Side-chain swaps in a nanobody against Pseudomonas resolvase

Target, resolvase from Pseudomonas: MTATIAYVRVSTDDQTTEAQRHAISQRFNVSEWFSDEATSGATKALQREGFKALHAYARKGDTVVVAAIDRLGRDTIDVLETVEALKAKGVTVVSMREGVAADRKLTQFRPLC

Starting nanobody, numbered sequentially along the chain: QVQLAESGGGLVQAGGSLRLSCAASGRIDRIDYMGWFRQAPGKERDFVAGIDGSSGSTYYADSVKGRFTITRDNYKNTLYLQMDSLKPEDTAVYYCKGIVTINSYYRSRTVWGQGTLVTVSS

Predicted complex (target, then binder):
Amino acid sequence: MTATIAYVRVSTDDQTTEAQRHAISQRFNVSEWFSDEATSGATKALQREGFKALHAYARKGDTVVVAAIDRLGRDTIDVLETVEALKAKGVTVVSMREGVAADRKLTQFRPLC
Amino acid sequence: QVQLAESGGGLVQAGGSLRLSCAASGRIDRIDYMGWFRQAPGKERDFVAGIDGSSGSTYYADSVKGRFTITRDNYKNTLYLQMDSLKPEDTAVYYCKGIVTINSYYRSRTVWGQGTLVTVSS
């Protein structure tokens, strides 16, 4: 059984957290949600406690959904490494803003249908 | 462990009103989000209304704005949907959804109720 997993960046003082959760919930049947505080922006994604837990949980055939690809890293290199780590496990990465990651290049996303 | 139980569905004439309830039970550290979805026969499950657990911000599908009102009783962990000016196209099984935190700082889980049938006759 494959799962749809969401990753969000959260802050108790930030209305964008609410928008992320709501937007993802409308389009995807998410079973598990993982989160990190928005203030973790200086930390590589794979070193964040919420994302580490997500990476350990996700299995081949699972889908990971984010509101935008920049949730997966502090900079372009970090995002690439993070996406590659998920794809190495056979996990599909979907960004609501950028679409479905089709290969190892971050700029090659297919539009969502 | 965590369970959502809907109630309040039934048969009502067009133009009428119903109030749905969803009681959350079990071990819950935090409710991150609660909402209502509905599924008409042969269709996919569609969003109806939602409420954010921390801010209380509410969201509504365009098809129900102005007719439905979502509220939550924080003391009882109970979600309500007041449905007014009901139309035959509102006929569906209505499901309660929760995104809840259980024994974790950074992990939440989606929980669904079993559904309650609402039938609106013309």
């Amino acid at each position: 059984m494959t799962a749809t997993i969401a990753y969000v960046r959260v802050s108790t003082d930030d209305q964008t957290t609410e928008a992320q959760r709501h937007a993802i919930s409308q389009r995807f049947n998410v079973s598990e949600w993982f989160s990190d505080e928005a203030t973790s922006g200086a930390t590589k994604a794979l070193q964040r406690e919420g994302f580490k837990a997500l990476h350990a949980y996700a299995r081949k055939g699972d889908t990971v959904v984010v509101a935008a690809i920049d949730r997966l890293g502090r900079d372009t290199i970090d995002v690439l490494e993070t996406v590659e780590a998920l794809k190495a496990k056979g996990v599909t990465v979907v960004s609501m803003r950028e679409g479905v990651a089709a290969d190892r290049k971050l700029t090659q996303f297919r539009p969502l249908c | 462990q965590v369970q959502l139980a809907e109630s309040g569905g039934g048969l009502v004439q067009a133009g009428g009103s119903l109030r749905l309830s969803c009681a959350a039970s079990g071990r819950i550290d935090r409710i991150d989000y609660m909402g209502w979805f509905r599924q008409a026969p042969g269709k996919e499950r569609d969003f109806v209304a939602g409420i954010d657990g921390s801010s209380g911000s509410t969201y509504y599908a365009d098809s129900v704005k102005g007719r439905f009102t979502i509220t939550r009783d924080n003391y009882k962990n109970t979600l309500y949907l007041q449905m007014d000016s009901l139309k035959p196209e509102d006929t569906a099984v209505y499901y309660c959804k929760g995104i809840v935190t259980i024994n974790s700082y950074y992990r939440s889980r989606t929980v669904w109720g079993q559904g309650t049938l609402v039938t609106v006759s013309s």

All structures and outcomes below came from computation, and none was measured in an experiment.

Mutant 1. Swapping binder tyrosine 33 to aspartate in CDR1 and arginine 107 to leucine in CDR3 gave a large predicted loss. Tyr33 had packed against target Arg21 and hydrogen-bonded to His22, while Arg107 had formed a salt bridge with target Glu32 and rested on Phe34 and Tyr57. The mutant could not be placed reliably on the target, and neither swap could be blamed alone. The starting design remained the reference.

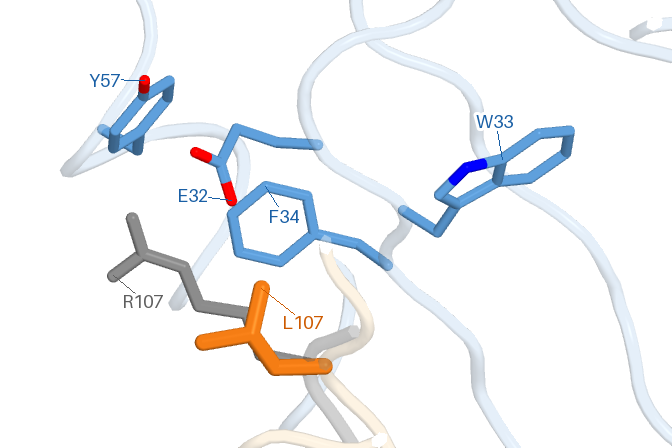
Arginine 107 to leucine, with the old side chain in gray, the new one in orange, and target Glu32, Trp33, Phe34 and Tyr57 in blue. Throughout, dashed lines are the polar contacts of just the one model drawn; some don't hold up in repeat predictions, and the text doesn't count them.

Mutant 2. With binder glycine 53 to proline in CDR2 and tyrosine 105 to proline in CDR3, the modelled interaction got stronger. Position 53 made no lasting contact either way, and position 105 only grazed the target, although binder Tyr33 gained packing against target His22. Proline restricts the backbone, so stiffer loops may have helped. Both swaps entered the reference.

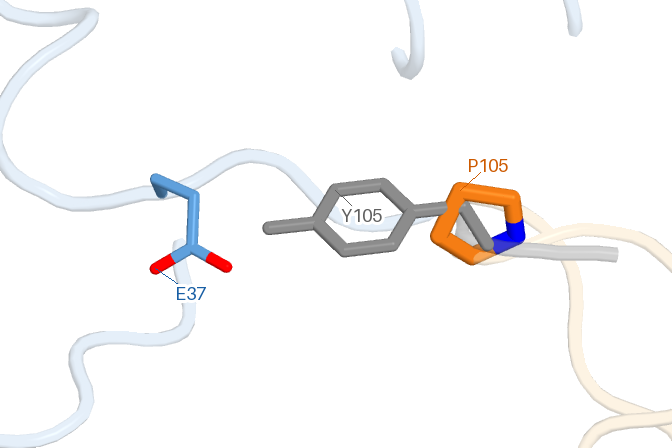
Tyrosine 105 to proline, beside target Glu37.

Mutant 3. Changing binder tyrosine 33 to asparagine raised predicted affinity. The ring had lain against target His22, whereas the smaller amide hydrogen-bonded to the backbone of target Glu18 and packed against Glu18 and Arg21. Neighbouring binder Asp32 gained a salt bridge to Arg21, despite also approaching the negative Glu18. CDR1 seemed to sit closer to this target helix, and Asn33 was kept.

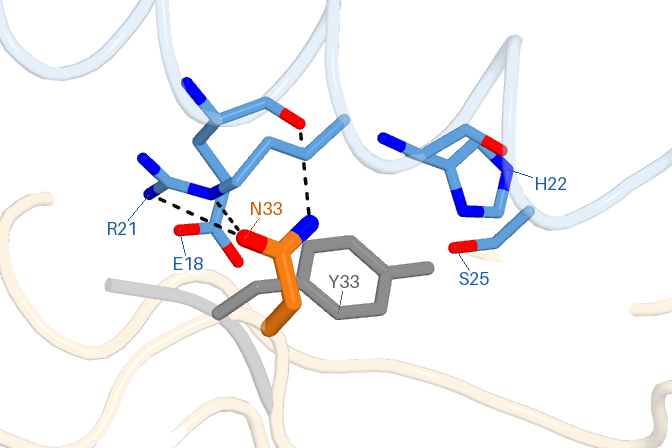
Tyrosine 33 to asparagine, with target Glu18, Arg21, His22 and Ser25.

Mutant 4. Binder isoleucine 31 to threonine, in CDR1, made the modelled interaction much weaker. Neither residue held a contact with the target, so the contacts did not explain the result. Isoleucine may have supported the loop's shape, and it stayed.

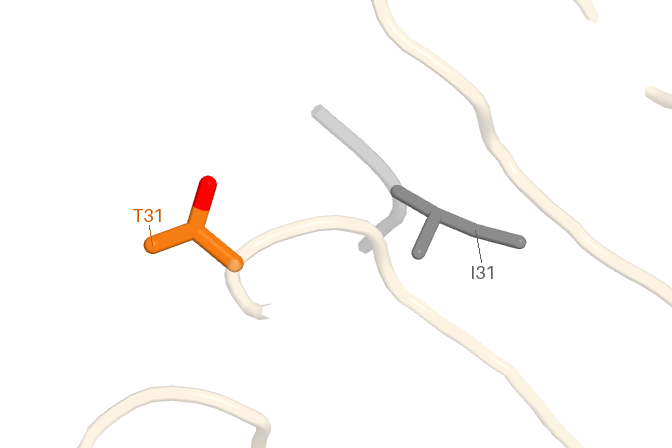
Isoleucine 31 to threonine, with the old binder laid onto the new pose and no target residue near enough to draw.

Mutant 5. Predicted affinity fell on swapping binder aspartate 52 to leucine in CDR2. Leucine removed a negative charge beside target Glu18 and packed against both Glu18 and His22. Although binder Ser55 gained hydrogen bonds to Glu18, binder Phe47 left target His22 and binder Lys97 lost its hydrogen bond to target Ser25. These losses may have outweighed the relief of repulsion, and the reference kept Asp52.

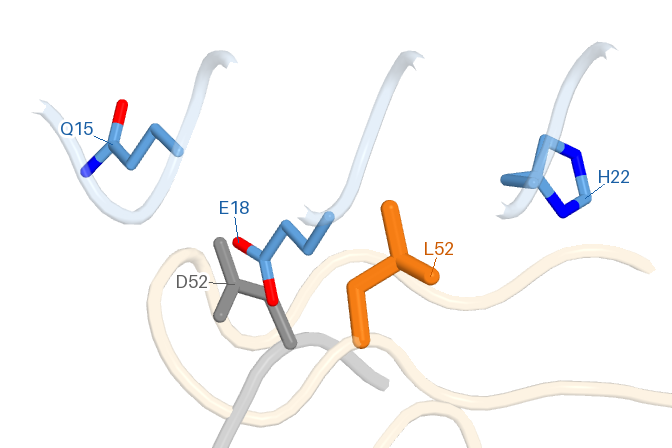
Aspartate 52 to leucine, with target Gln15, Glu18 and His22.

Mutant 6. Binder aspartate 32 to glutamate, together with proline 105 to valine, brought a large predicted loss. The longer acid kept the salt bridge to target Arg21, but binder Asn33 lost its packing there and its bond to the target Glu18 backbone. Val105 only brushed target Ser35, to which Pro105 made a backbone hydrogen bond in the current reference. Either disturbance could have mattered, and both swaps were dropped.

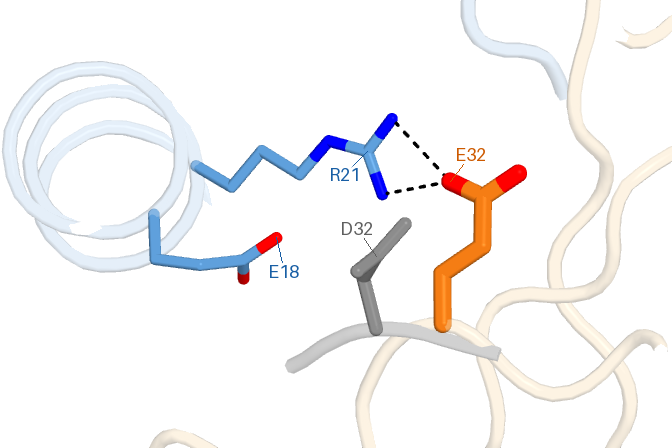
Aspartate 32 to glutamate, near target Glu18 and Arg21.

Mutant 7. Lengthening binder asparagine 33 to glutamine sharply lowered predicted affinity. Gln33 merely skimmed the helix, without the bond to the target Glu18 backbone, and binder Asp32 lost its salt bridge to target Arg21. The extra methylene probably put the amide out of position.

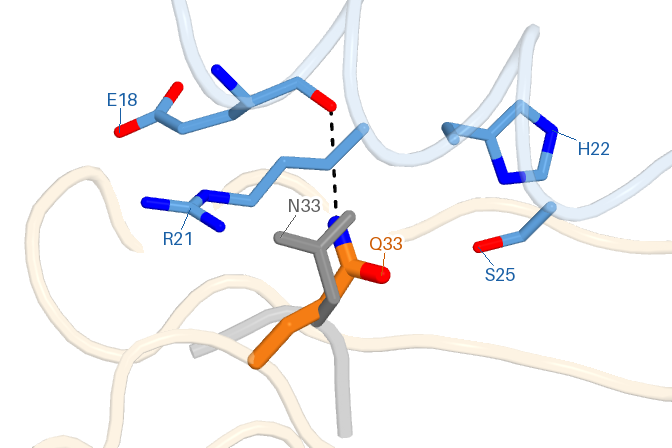
Asparagine 33 to glutamine, with target Glu18, Arg21, His22 and Ser25.

Mutant 8. The modelled interaction became far weaker with binder asparagine 33 to threonine. Thr33 made only a glancing contact with target Arg21 and no bond to the Glu18 backbone, while binder Tyr59 came away from target His22. A hydroxyl on a short, branched side chain apparently could not replace the amide.

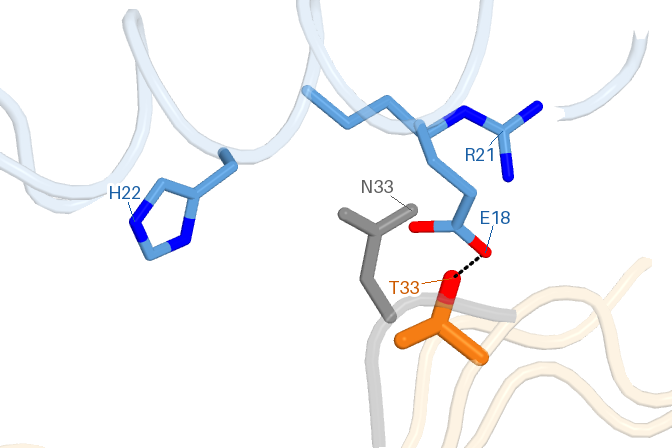
Asparagine 33 to threonine, facing target Glu18, Arg21 and His22.

Mutant 9. Swapping binder asparagine 33 to serine produced a large predicted loss. Ser33 kept none of the contacts with target Glu18 and Arg21, suggesting that being small and polar was not enough without asparagine's reach and shape. Asn33 stayed in the reference.

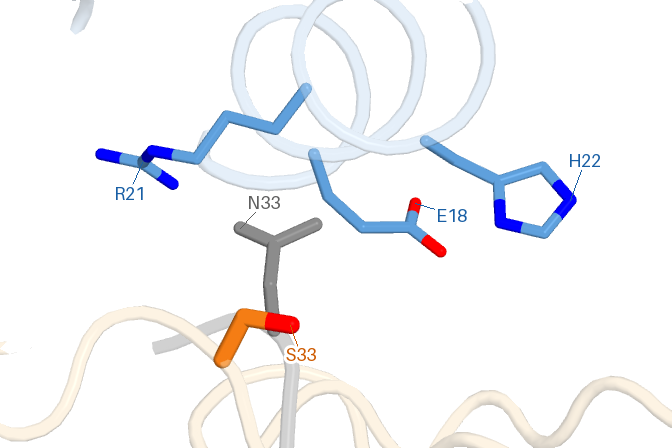
Asparagine 33 to serine, with target Glu18, Arg21 and His22.

Mutant 10. Binder arginine 30 to lysine in CDR1 and arginine 109 to threonine in CDR3 yielded a predicted gain. Lys30 preserved the salt bridge to target Asp14 without Arg30's closeness to the positive target Arg21. Arg109 had hardly engaged the target strand in the reference, whereas Thr109 hydrogen-bonded to target Glu32 and packed against it. Less repulsion, a closer fit or both may have contributed, and the pair was carried forward.

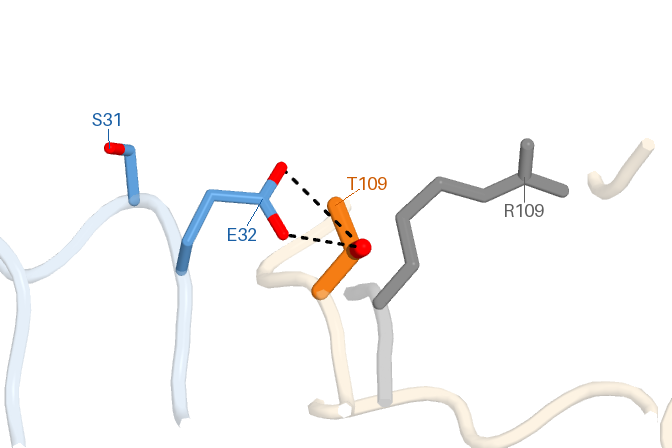
Arginine 109 to threonine, beside target Ser31 and Glu32.

Mutant 11. Combining binder isoleucine 31 to threonine with aspartate 52 to leucine made predicted affinity fall steeply. Position 31 again stayed clear of the target, and Leu52 lay against target Glu18 without the charge. Binder Asp32 lost its packing on Glu18, and binder Thr109 traded packing on target Glu32 for a bond to the Ser31 backbone. Each swap had also fared poorly alone, and neither was kept.

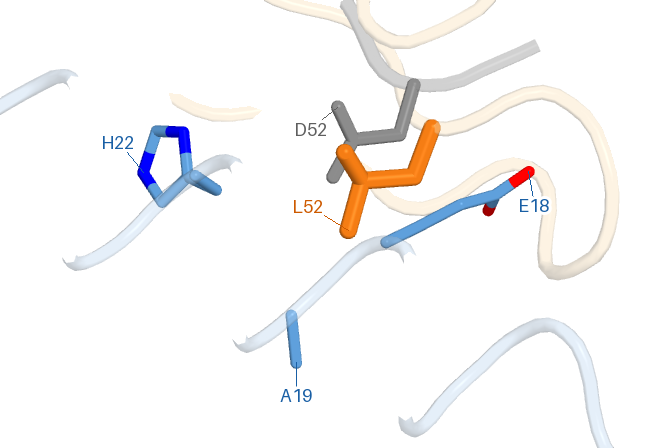
Aspartate 52 to leucine, with target Glu18, Ala19 and His22.

Mutant 12. With binder asparagine 33 to tyrosine and, in CDR3, asparagine 103 to glycine, the modelled interaction got weaker. Tyr33 only grazed target His22, giving up the bond to the Glu18 backbone and the packing on Arg21, and binder Ser54 lost a hydrogen bond to Glu18. Position 103 had no stable contact in either form, making Tyr33 the likelier cause, though this pair could not establish that. The reference was unchanged.

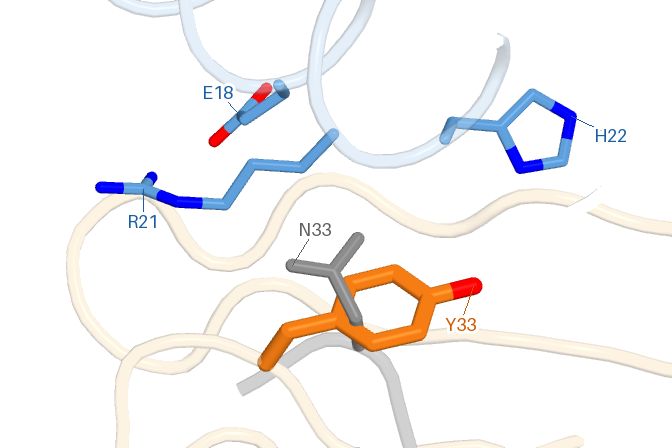
Asparagine 33 to tyrosine, near target Glu18, Arg21 and His22.

Mutant 13. Changing binder tyrosine 106 to aspartate in CDR3 caused a large predicted loss. Tyr106 had paired backbone to backbone with target Ser35 and packed against Glu49 and Gly50. The mutant had no dependable pose and was discarded. Plausibly, aspartate both removed the ring's packing surface and brought a like charge toward Glu49.

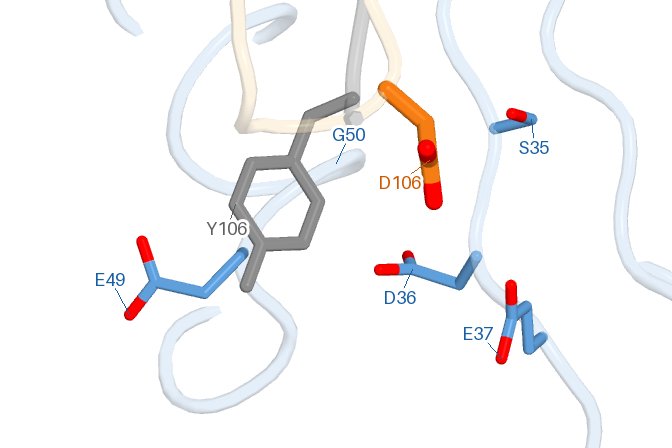
Tyrosine 106 to aspartate, with target Ser35, Asp36, Glu37, Glu49 and Gly50.

Mutant 14. Reverting binder lysine 30 to arginine and proline 53 to glycine greatly weakened the modelled interaction. Arg30 did not keep the salt bridge to target Asp14, Gly53 lost proline's light touch on target Glu18, and binder Asn33 lost its bond to the Glu18 backbone. At least one of Lys30 and Pro53 therefore appeared to matter, and both were retained.

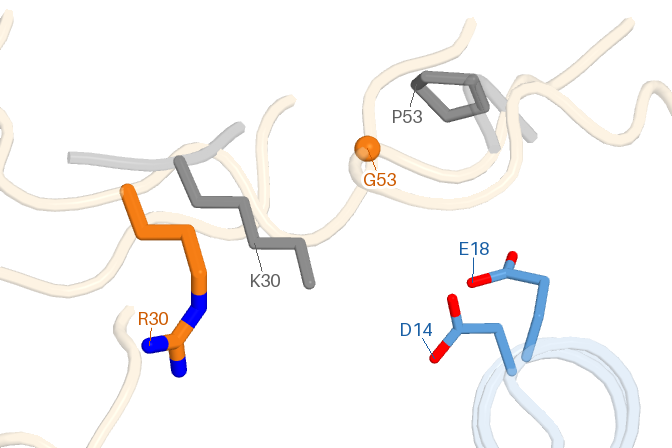
Lysine 30 to arginine and proline 53 to glycine, with target Asp14 and Glu18.

Mutant 15. After binder proline 105 to aspartate and arginine 107 to glutamate, predicted affinity fell far below the reference. No trustworthy pose emerged. Pro105 had only brushed target Ser35, but Arg107 had paired with target Glu32 and leaned on Phe34 and Tyr57. Reversing that charge probably created repulsion, although Asp105 could also have hurt. Neither swap was adopted.

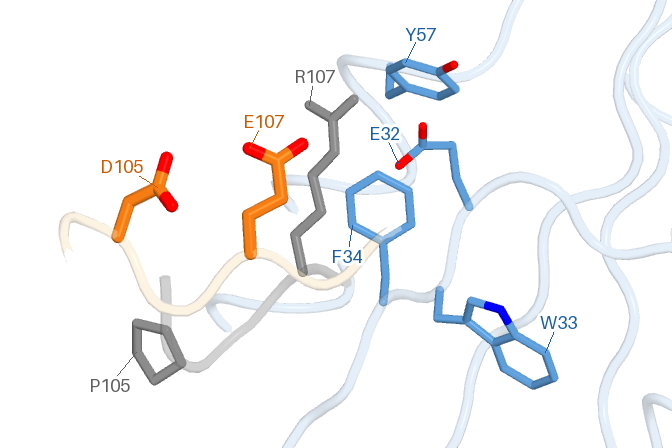
Proline 105 to aspartate and arginine 107 to glutamate, laid onto the earlier design's pose, with target Glu32, Trp33, Phe34 and Tyr57.

Mutant 16. On its own, binder asparagine 33 to tyrosine gave a predicted loss. Tyr33 hydrogen-bonded to target His22, but the bond to the Glu18 backbone and the packing on Arg21 disappeared, as did binder Asp32's packing on Glu18. This agreed with mutant 3 and suggested that tyrosine alone could account for mutant 12. The reference kept Asn33.

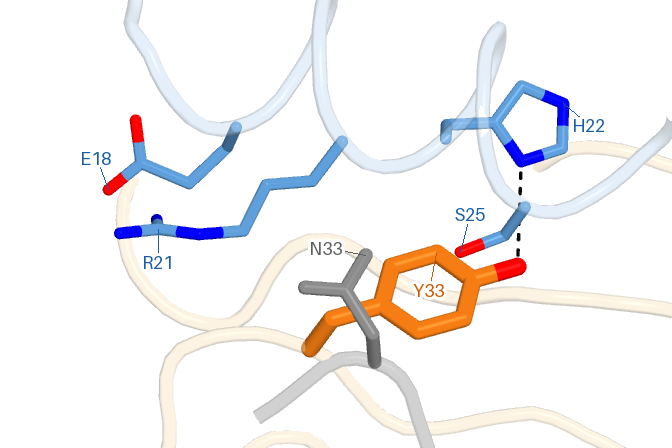
Asparagine 33 to tyrosine, with target Glu18, Arg21, His22 and Ser25.

Mutant 17. Binder aspartate 32 to arginine and arginine 107 to methionine left the modelled interaction much weaker. Arg32 exchanged one like-charge neighbour, target Glu18, for another, target Arg21. Met107 still packed against target Phe34 and Tyr57 but could not form the salt bridge to Glu32. Poorer charge matching at either site may have been responsible, and the pair was set aside.

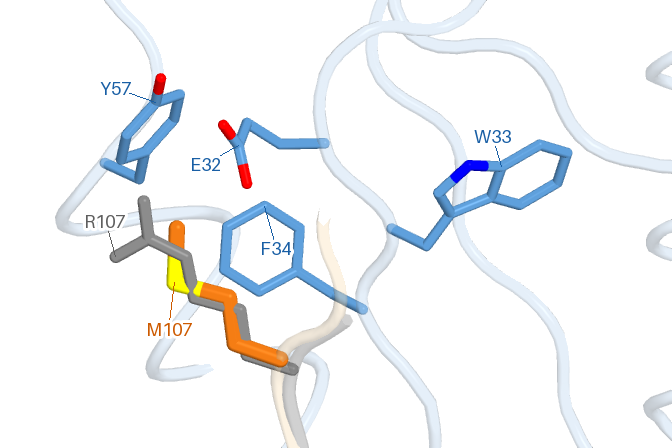
Arginine 107 to methionine, among target Glu32, Trp33, Phe34 and Tyr57.

Mutant 18. Swapping binder serine 54 to threonine in CDR2 and serine 108 to arginine in CDR3 led to a large predicted loss. Thr54 gave up serine's hydrogen bonds to target Glu18 and its packing on Asp14. Arg108 kept the backbone pairing with target Trp33 but replaced a hydrogen bond to target Arg21 with close contact between positive side chains, and binder Ile99 lost its packing there. The two effects could not be separated, and neither swap was kept.

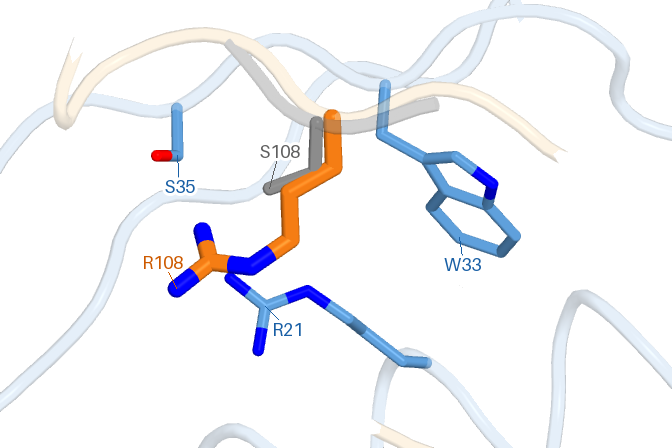
Serine 108 to arginine, with target Arg21, Trp33 and Ser35.

The best design was mutant 10, a large predicted gain over the start, with a confidently modelled interface. It differed from the start by Lys30, Asn33, Pro53, Pro105 and Thr109.

Final nanobody: QVQLAESGGGLVQAGGSLRLSCAASGRIDKIDNMGWFRQAPGKERDFVAGIDPSSGSTYYADSVKGRFTITRDNYKNTLYLQMDSLKPEDTAVYYCKGIVTINSPYRSTTVWGQGTLVTVSS

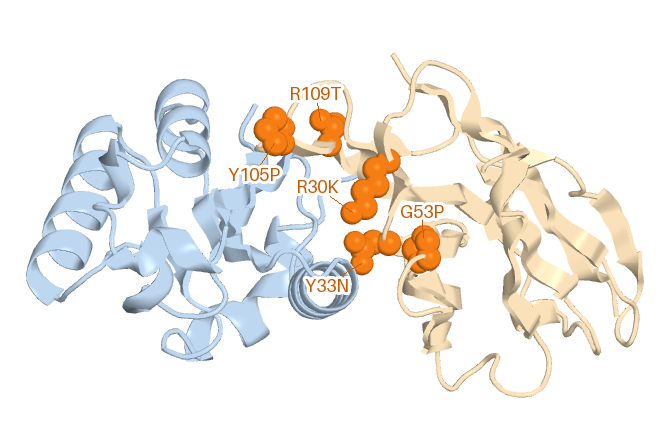
The whole final complex, with the target in pale blue, the binder in pale orange and the side chains that differ from the start as orange spheres.

The predictions favored a binder that held both a strand and a helix of the target. Along the strand, binder Tyr106, Ser108 and Thr110 paired their backbones with target Ser35, Trp33 and Ser31. The preferred CDR3 had an aromatic ring at 106, a positive side chain at 107 able to reach target Glu32 while packing on Phe34 and Tyr57, and small hydroxyl residues at 108 and 109. Of these, only 106 was tested alone.

At the helix, the clearest predicted preference was for asparagine at binder position 33, bonded to the target Glu18 backbone. Around it, binder Lys30 paired with target Asp14, binder Ser54 and Ser55 bonded to Glu18, and binder Tyr59 and Ile99 supplied packing. The models also favored the two binder prolines as a pair, Ile31 despite its lack of contacts, and Asp52 over leucine despite the nearby like charge. They disfavored every tested replacement of Asn33, an acid at 106, and mutants that removed the positive charge at 107 or put an arginine beside target Arg21.